# Antibody Fv design against a Crateriforma WYL domain-containing protein

Target sequence: MTERELKRMRSLLMKASDPDRYAARIQYIDADGKVTDRIISPIRMTTPTTVRALCLQREEVRQFRLASIRTIELVPAHEVTMGRESEW

Starting Fv, with heavy (HC) and light (LC) chains each numbered sequentially: VH: QVQLQQSGPEVVKPGASVKMSCKASGYTFTDRAIHWVRQKPGQGLDWIGYINPKDGYTDYDEKFKGKATLTSDTSTSTAYMELSSLRSEDTAVYYCARGRGGIKGAGTFAYWGQGTLVTVSS VL: DIVMTQSPDSLAVSLGERVTMNCKSSQSLDNFFGRGSLLAWYQQKPGQSPKLLIYWGSNRASGVPDRFSGSGSGTDFTLTISSVQAEDVAVYYCQQFEEGLTFGGGTKLEIK

The two are predicted to dock like this:
Amino acid sequence: MTERELKRMRSLLMKASDPDRYAARIQYIDADGKVTDRIISPIRMTTPTTVRALCLQREEVRQFRLASIRTIELVPAHEVTMGRESEW
Amino acid sequence: QVQLQQSGPEVVKPGASVKMSCKASGYTFTDRAIHWVRQKPGQGLDWIGYINPKDGYTDYDEKFKGKATLTSDTSTSTAYMELSSLRSEDTAVYYCARGRGGIKGAGTFAYWGQGTLVTVSS
Amino acid sequence: DIVMTQSPDSLAVSLGERVTMNCKSSQSLDNFFGRGSLLAWYQQKPGQSPKLLIYWGSNRASGVPDRFSGSGSGTDFTLTISSVQAEDVAVYYCQQFEEGLTFGGGTKLEIK
Repeated sequence: MTERELKRMRSLLMKASDPDRYAARIQYIDADGKVTDRIISPIRMTTPTTVRALCLQREEVRQFRLASIRTIELVPAHEVTMGRESEW
Repeated sequence: QVQLQQSGPEVVKPGASVKMSCKASGYTFTDRAIHWVRQKPGQGLDWIGYINPKDGYTDYDEKFKGKATLTSDTSTSTAYMELSSLRSEDTAVYYCARGRGGIKGAGTFAYWGQGTLVTVSS
Repeated sequence: DIVMTQSPDSLAVSLGERVTMNCKSSQSLDNFFGRGSLLAWYQQKPGQSPKLLIYWGSNRASGVPDRFSGSGSGTDFTLTISSVQAEDVAVYYCQQFEEGLTFGGGTKLEIK
């Protein structure tokens, strides 16, 4: 990854770390080489190139390698419903 | 309304297996994981593991690997836990649980079943 | 594994008293980028399932009375009941979800 790409990715991860405002939607290459779609809430950087984040599909905090993130975009928190009851 | 309805109590002998159920209603079953928690008589809470009904993914606390097996049936909105090779120390209430909706719902359990009592006695 | 230690093991108070109980984690539960902590509190009344009181450190769950509040950060967390009612007799558990999920040993609240 280029320096510019890393800087952009870290900026988006930081914005996505406020769970009242955003999550991040990523395409991630997992340990098996499979591309998966994840919605994550970043918790902290563990190294300059790895982040611990709550993976909403797994409902676990997991470690993600920045180099394995193919795409990243912000998602407004209100769009992440995941079993939210309707307000009636 | 989100509800988790668990199967009734079980009395079994050592060495047996049991399979209990957790029927979910009031939401789209594949939207959230179902977690399982053990409570031995007079004791605290132990997380067992979870299943994600969307793809069948499971993860377990280390001490329950080989003891518990989690499955689900999306057509009936039901999660299952099977406990194998039961011993007297496995006597406990077993709960299923689900998080609240939204981002902050992961890892925290807003909805609980009523529990299934498993008694292992000779 | 993250160890969750609750104190005291039990306490007895009079109706209307302010109660605090503590939960200590072996590792920080802070969300370093944002706000909150990867910590929840539960109430379990005799013969009932656990009930979520507080999630993400300080958020009160739906239907939980205002007298319950969660506070703390890092490794030290507190559940406070501002004015204890008779229906608050229960065991209270803290729970972390930073690494796996583990519960504290509980604090039993009784009325004198």

All structures and binding effects here are a model's predictions, not measurements.

## The light-chain loops and CDR-H3

Tyrosine in place of LC Arg35, with aspartate in place of LC Glu98, is worth a look, because it improves predicted binding. LC Tyr35 trades a salt bridge to target Asp18 for packing against target Ser17, Asp18 and Pro19. The shorter LC Asp98 keeps the salt bridges to target Arg44 and Arg52. Either mutation could be responsible, and both enter the current lead.

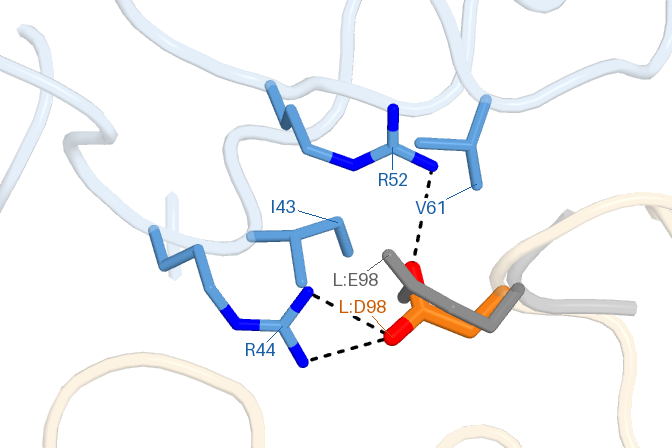
Aspartate in place of LC Glu98 near target Arg44 and Arg52, with the old side chain gray, the new orange and target residues blue. Here and below, any dashes link polar atoms that lie close in one sampled model; the text counts only contacts that most of the models share.

Incorporating leucine in place of HC Ile103 and aspartate in place of HC Lys104 is predicted to reduce affinity sharply. The isoleucine sits among hydrophobic target residues Pro19, Ala23, Leu56, Ala77 and Val80, while the lysine pairs with target Asp20. Charge repulsion is plausible, but the variant cannot be placed reliably.

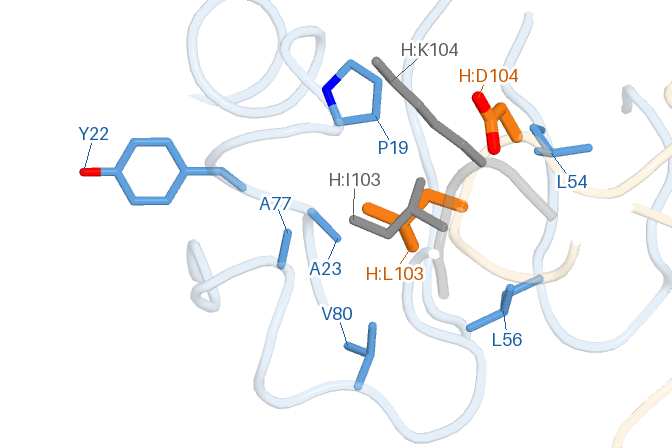
Leucine and aspartate in place of HC Ile103 and HC Lys104, with target Pro19, Leu56 and Val80.

The form with threonine in place of HC Ile103 and methionine in place of LC Phe32 is modelled to grip less tightly. Methionine preserves the backbone pairing with target Ile43. Threonine hydrogen-bonds to the backbone of target Pro19 but loses target Ala23, suggesting that a polar bond poorly replaces hydrophobic bulk here.

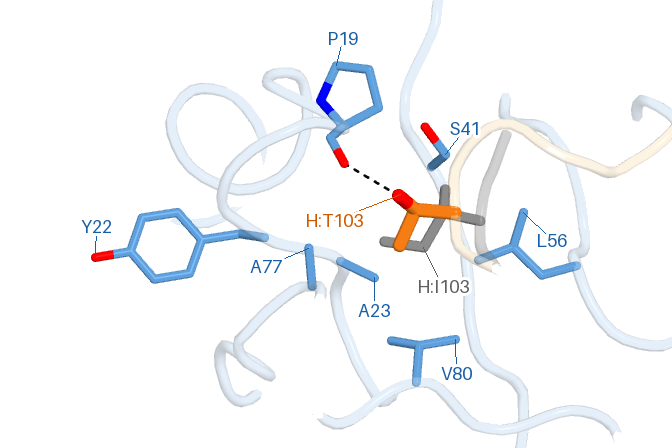
Threonine in place of HC Ile103, near target Pro19, Ala23 and Leu56.

The computed outcome for serine in place of both HC Gly101 and LC Glu99, against the current lead, is a gain. Both positions only graze the target before and after, so their own contacts explain little. Elsewhere, HC Gly26 and HC Arg32 gain hydrogen bonds to the backbones of target Ser86 and Met82, respectively. Both serines carry forward.

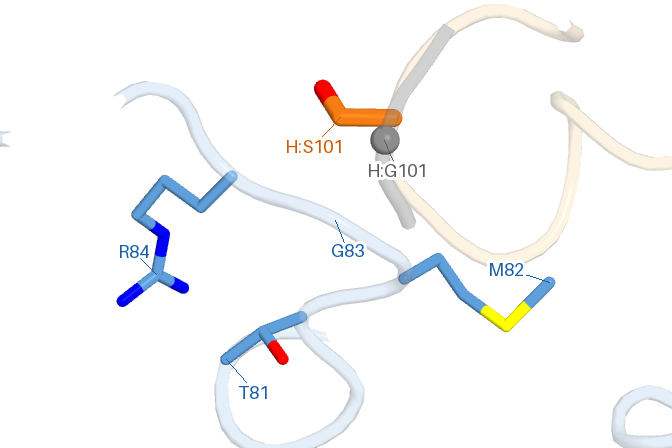
Serine in place of HC Gly101, beside target Thr81 through Arg84.

## The charged patches and neighboring hydrophobic surface

Once lysine stands in place of HC Ala33 and histidine in place of LC Phe32, the predicted interaction is severely undermined. Lysine adds a salt bridge to target Glu60, and histidine retains the contacts with target Ile43 and Arg44, leaving no obvious local cause. Farther away, HC Val2 and HC Gly26 lose their hold on target Glu85 and Ser86.

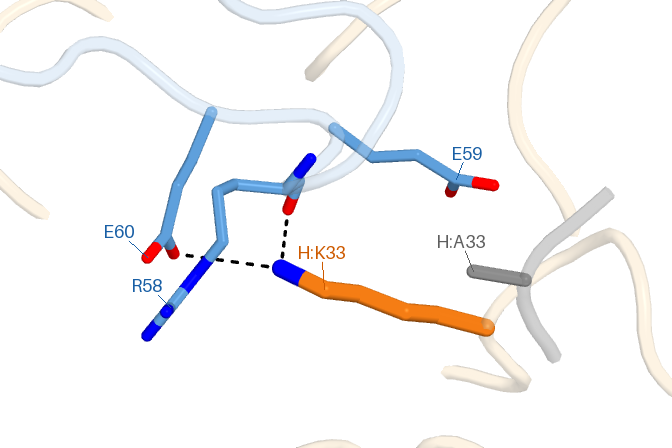
Lysine in place of HC Ala33, beside target Arg58, Glu59 and Glu60.

Given serine in place of LC Asn31 and glutamate in place of LC Asp98, the variant is expected to fall far short of the current lead. Glutamate keeps both salt bridges, whereas serine drops the asparagine's hydrogen bond to the backbone of target Pro42. That bond may matter, though the longer acid could also contribute.

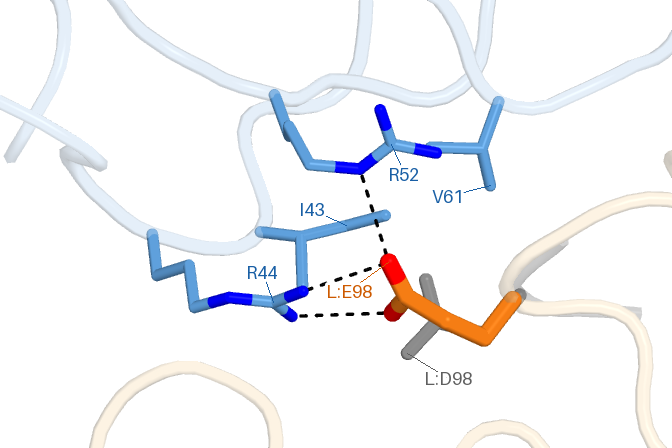
Glutamate in place of LC Asp98, near target Arg44 and Arg52.

Lysine in place of HC His35, serine in place of HC Ile103, glutamine in place of LC Asp30 and alanine in place of LC Ser99 together impair predicted binding greatly. Lysine gains a salt bridge to target Glu59, and contacts at the LC positions are unchanged. HC Ser103 exchanges the isoleucine's packing for a hydrogen bond to target Pro19, probably a costly trade.

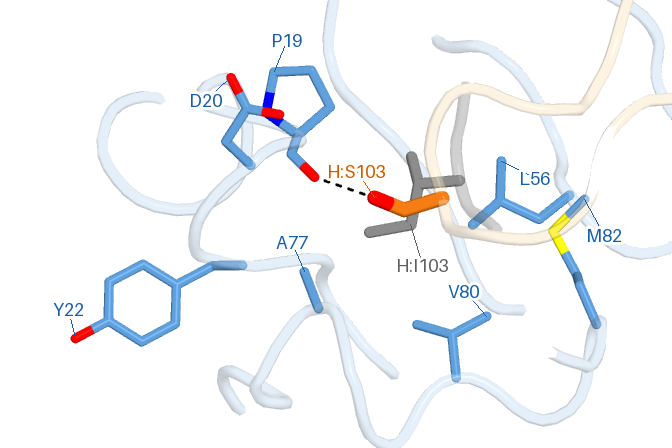
Serine in place of HC Ile103, near target Pro19, Leu56 and Val80.

Incorporating lysine in place of HC Tyr57 and phenylalanine in place of HC Ile103 is expected to cut affinity steeply. The tyrosine rests against target Arg58 and hydrogen-bonds to target Arg62; lysine instead puts a like charge beside target Arg58. Phenylalanine loses target Pro19 and Ala77, so repulsion and poor shape may both contribute.

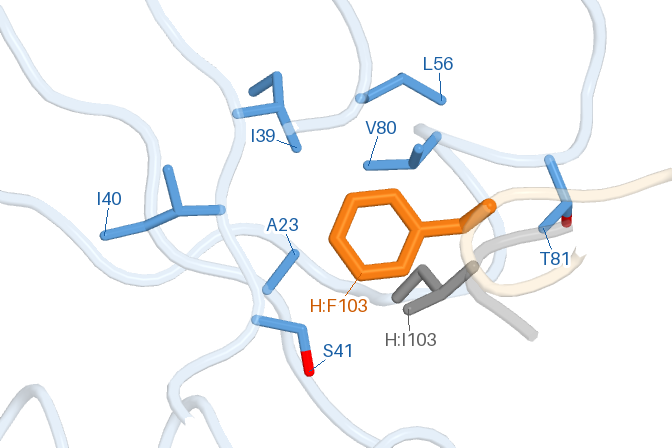
Phenylalanine in place of HC Ile103, near target Ala23, Ser41 and Val80.

The form with phenylalanine in place of HC Ile103 and tyrosine in place of LC Phe33 has a weaker predicted grip. Tyrosine keeps target Met14 and Ser17 and adds target Pro42 and Ile43. HC Phe103 reaches target Ile39 through Ser41 but leaves target Pro19, Ala77 and Val80. Hydrophobicity alone may not reproduce the isoleucine's fit.

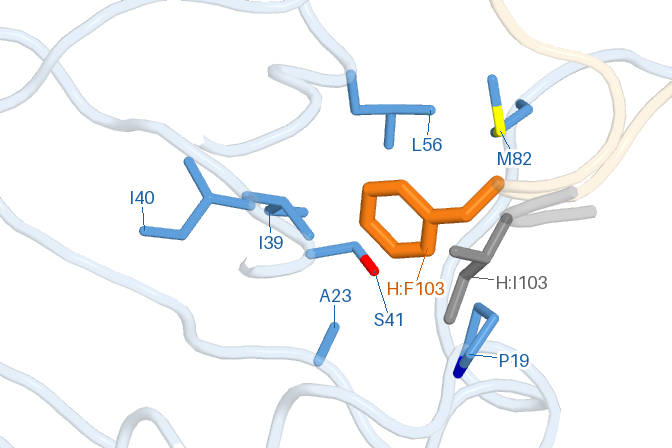
Phenylalanine in place of HC Ile103, with target Pro19, Ile39 and Ile40.

For serine in place of HC Tyr57 and lysine in place of LC Gly34, the computed outcome against the current lead is a large loss. Serine hydrogen-bonds to target Arg58 but gives up the ring's packing and the bond to target Arg62. LC position 34 makes no stable contact either way, although replacing glycine could strain its loop.

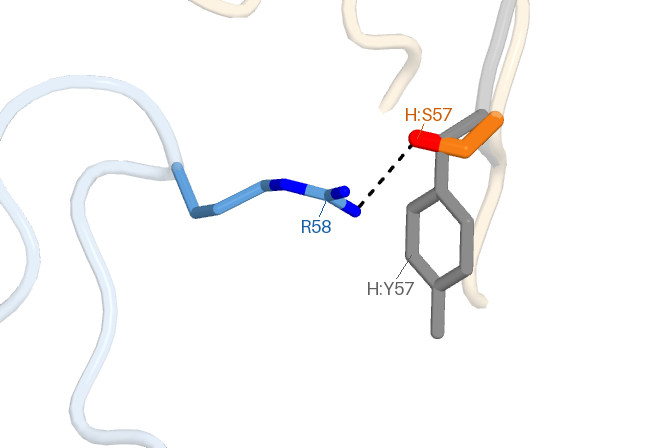
Serine in place of HC Tyr57 beside target Arg58, with the old binder overlaid on the new pose.

Once leucine is in place of LC Phe33 and glutamate in place of LC Phe97, the modelled interaction is much weaker. Leucine keeps target Met14 but exchanges target Ser17 for Leu13. LC Phe97 only brushes target Val61 and glutamate finds no lasting partner, so any harm there may be indirect.

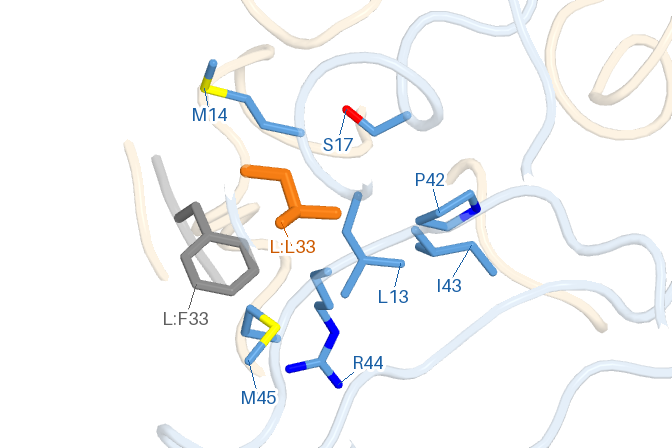
Leucine in place of LC Phe33 near target Leu13, Met14 and Ser17, with the old binder overlaid on the new pose.

Given leucine in place of LC Asn31 and tyrosine in place of LC Asp98, the variant is expected to trail the current lead badly. Both new side chains lie against target Ile43, and tyrosine hydrogen-bonds to target Arg44. This apparently cannot repay the lost bond to target Pro42 and salt bridges to target Arg44 and Arg52.

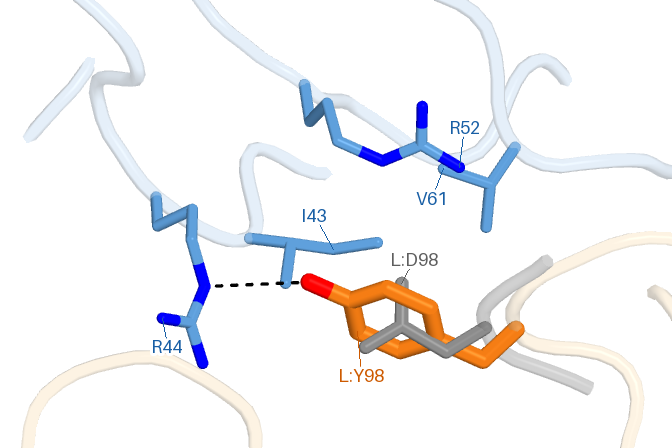
Tyrosine in place of LC Asp98, near target Ile43, Arg44 and Arg52.

## CDR-H1, CDR-H2 and the surrounding loops

Asparagine in place of HC Arg32, phenylalanine in place of HC Tyr57, glycine in place of LC Ser28 and leucine in place of LC Phe33 merit a look, because together they strongly impair predicted binding. The HC mutations remove a salt bridge to target Glu59 and hydrogen bonds to target Met82 and Arg62. Neither new LC residue holds a contact, so the blame cannot be assigned to one mutation.

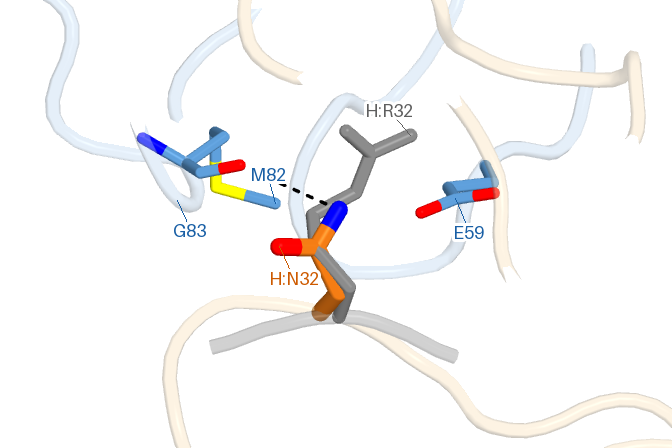
Asparagine in place of HC Arg32, near target Glu59, Met82 and Gly83.

Incorporating arginine in place of HC Tyr50 and histidine in place of HC Lys104 lowers predicted affinity. Arginine forms a salt bridge with target Glu60, where tyrosine offers a hydrogen bond. Histidine stays against target Pro19 but loses the salt bridge to target Asp20, which may outweigh the new pairing.

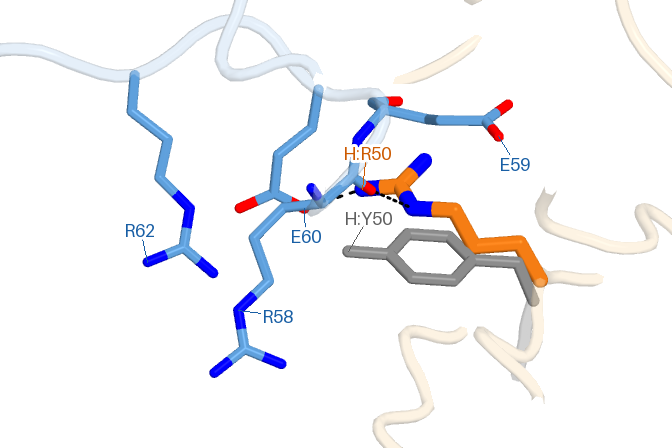
Arginine in place of HC Tyr50, near target Arg58, Glu59 and Glu60.

The form with arginine in place of HC Tyr27 and phenylalanine in place of LC Trp56 is predicted to grip far less tightly. The tyrosine's contacts are marginal, while the tryptophan covers target Pro19 and Leu54. Neither replacement engages the target consistently, and the smaller ring may simply lack the reach.

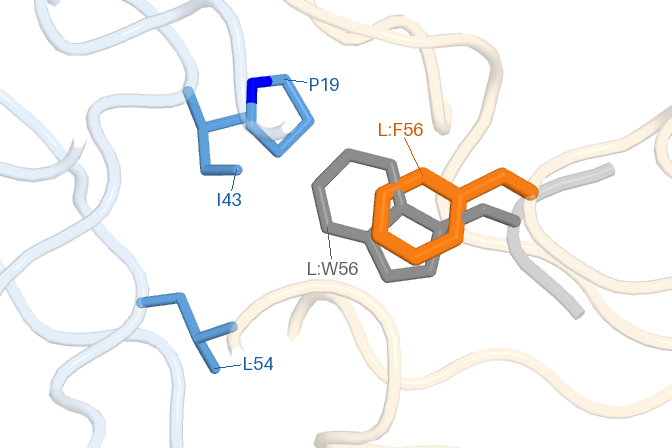
Phenylalanine in place of LC Trp56, with target Pro19, Ile43 and Leu54.

For lysine in place of HC Ala33, isoleucine in place of HC Ala106, histidine in place of LC Phe32 and proline in place of LC Phe33, the computed outcome against the current lead is a gain. All four are kept, and the binder shifts on the target. HC Lys33 again pairs with target Glu60, while HC Ile106 extends the alanine's packing from target Glu59 to Leu54 and Glu60. LC His32 leaves target Ile43 and Arg44 to lie against target Pro19 and Leu54 and hydrogen-bond to target Ser41. LC Pro33 keeps target Ser17 and swaps target Met14 for Ile43. HC Arg98 and HC Arg100 pick up target Glu87.

The same lysine and histidine fare very poorly as a pair, so the isoleucine, the proline or both probably enable this arrangement. The HC Val2 and HC Gly26 contacts with target Glu85 and Ser86 vanish here too, so their loss need not sink a variant.

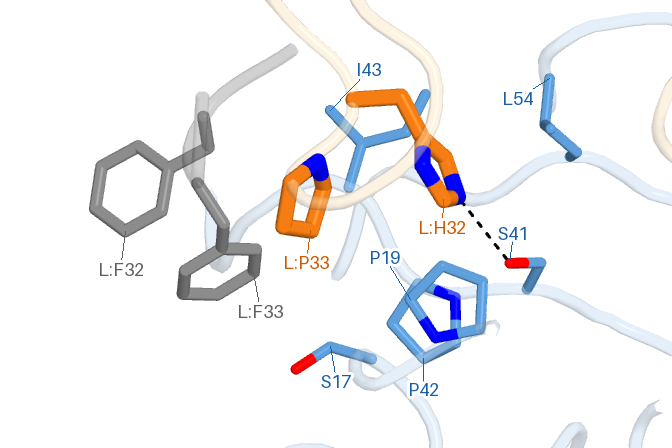
Histidine and proline in place of LC Phe32 and LC Phe33 near target Ser17, Pro19, Ser41 and Ile43, with the old binder overlaid on the new pose.

## The whole interface

This last variant is the best overall, with predicted binding far better than the start's: VH: QVQLQQSGPEVVKPGASVKMSCKASGYTFTDRKIHWVRQKPGQGLDWIGYINPKDGYTDYDEKFKGKATLTSDTSTSTAYMELSSLRSEDTAVYYCARGRSGIKGIGTFAYWGQGTLVTVSS VL: DIVMTQSPDSLAVSLGERVTMNCKSSQSLDNHPGYGSLLAWYQQKPGQSPKLLIYWGSNRASGVPDRFSGSGSGTDFTLTISSVQAEDVAVYYCQQFDSGLTFGGGTKLEIK

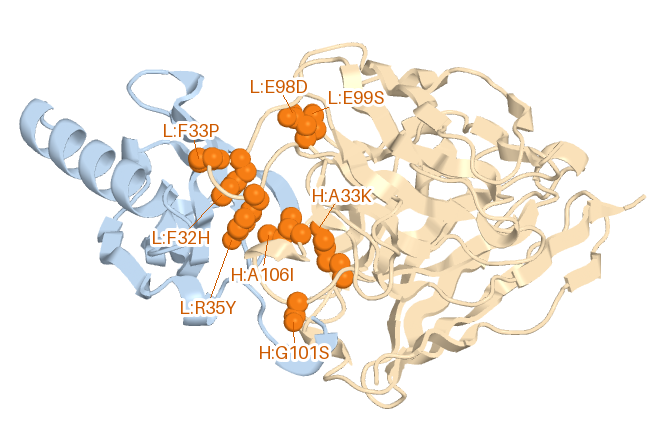
The final complex, with the target pale blue, the binder pale orange and side chains that differ from the start as orange spheres.

The predictions favor complementary charges: HC Lys33 facing target Glu60, HC Arg98 facing target Glu87, HC Asp31 facing target Arg84, and LC Asp30 and LC Asp98 at the patch formed by target Arg44 and Arg52. Across target Pro19, Leu54, Leu56 and Val80, they favor branched hydrophobic side chains at HC 103 and 106, with rings at LC 32, 35 and 56. HC Lys33 and LC His32 are best adopted together with HC Ile106 and LC Pro33.

They disfavor replacing HC Ile103 with small polar or aromatic residues, shrinking LC Trp56, removing HC Tyr57, or giving up the charges of HC Arg32, HC Lys104 and LC Asp98. These cautions are inferred from combined mutations made before the pose shifts, so each is a guide rather than a fixed rule.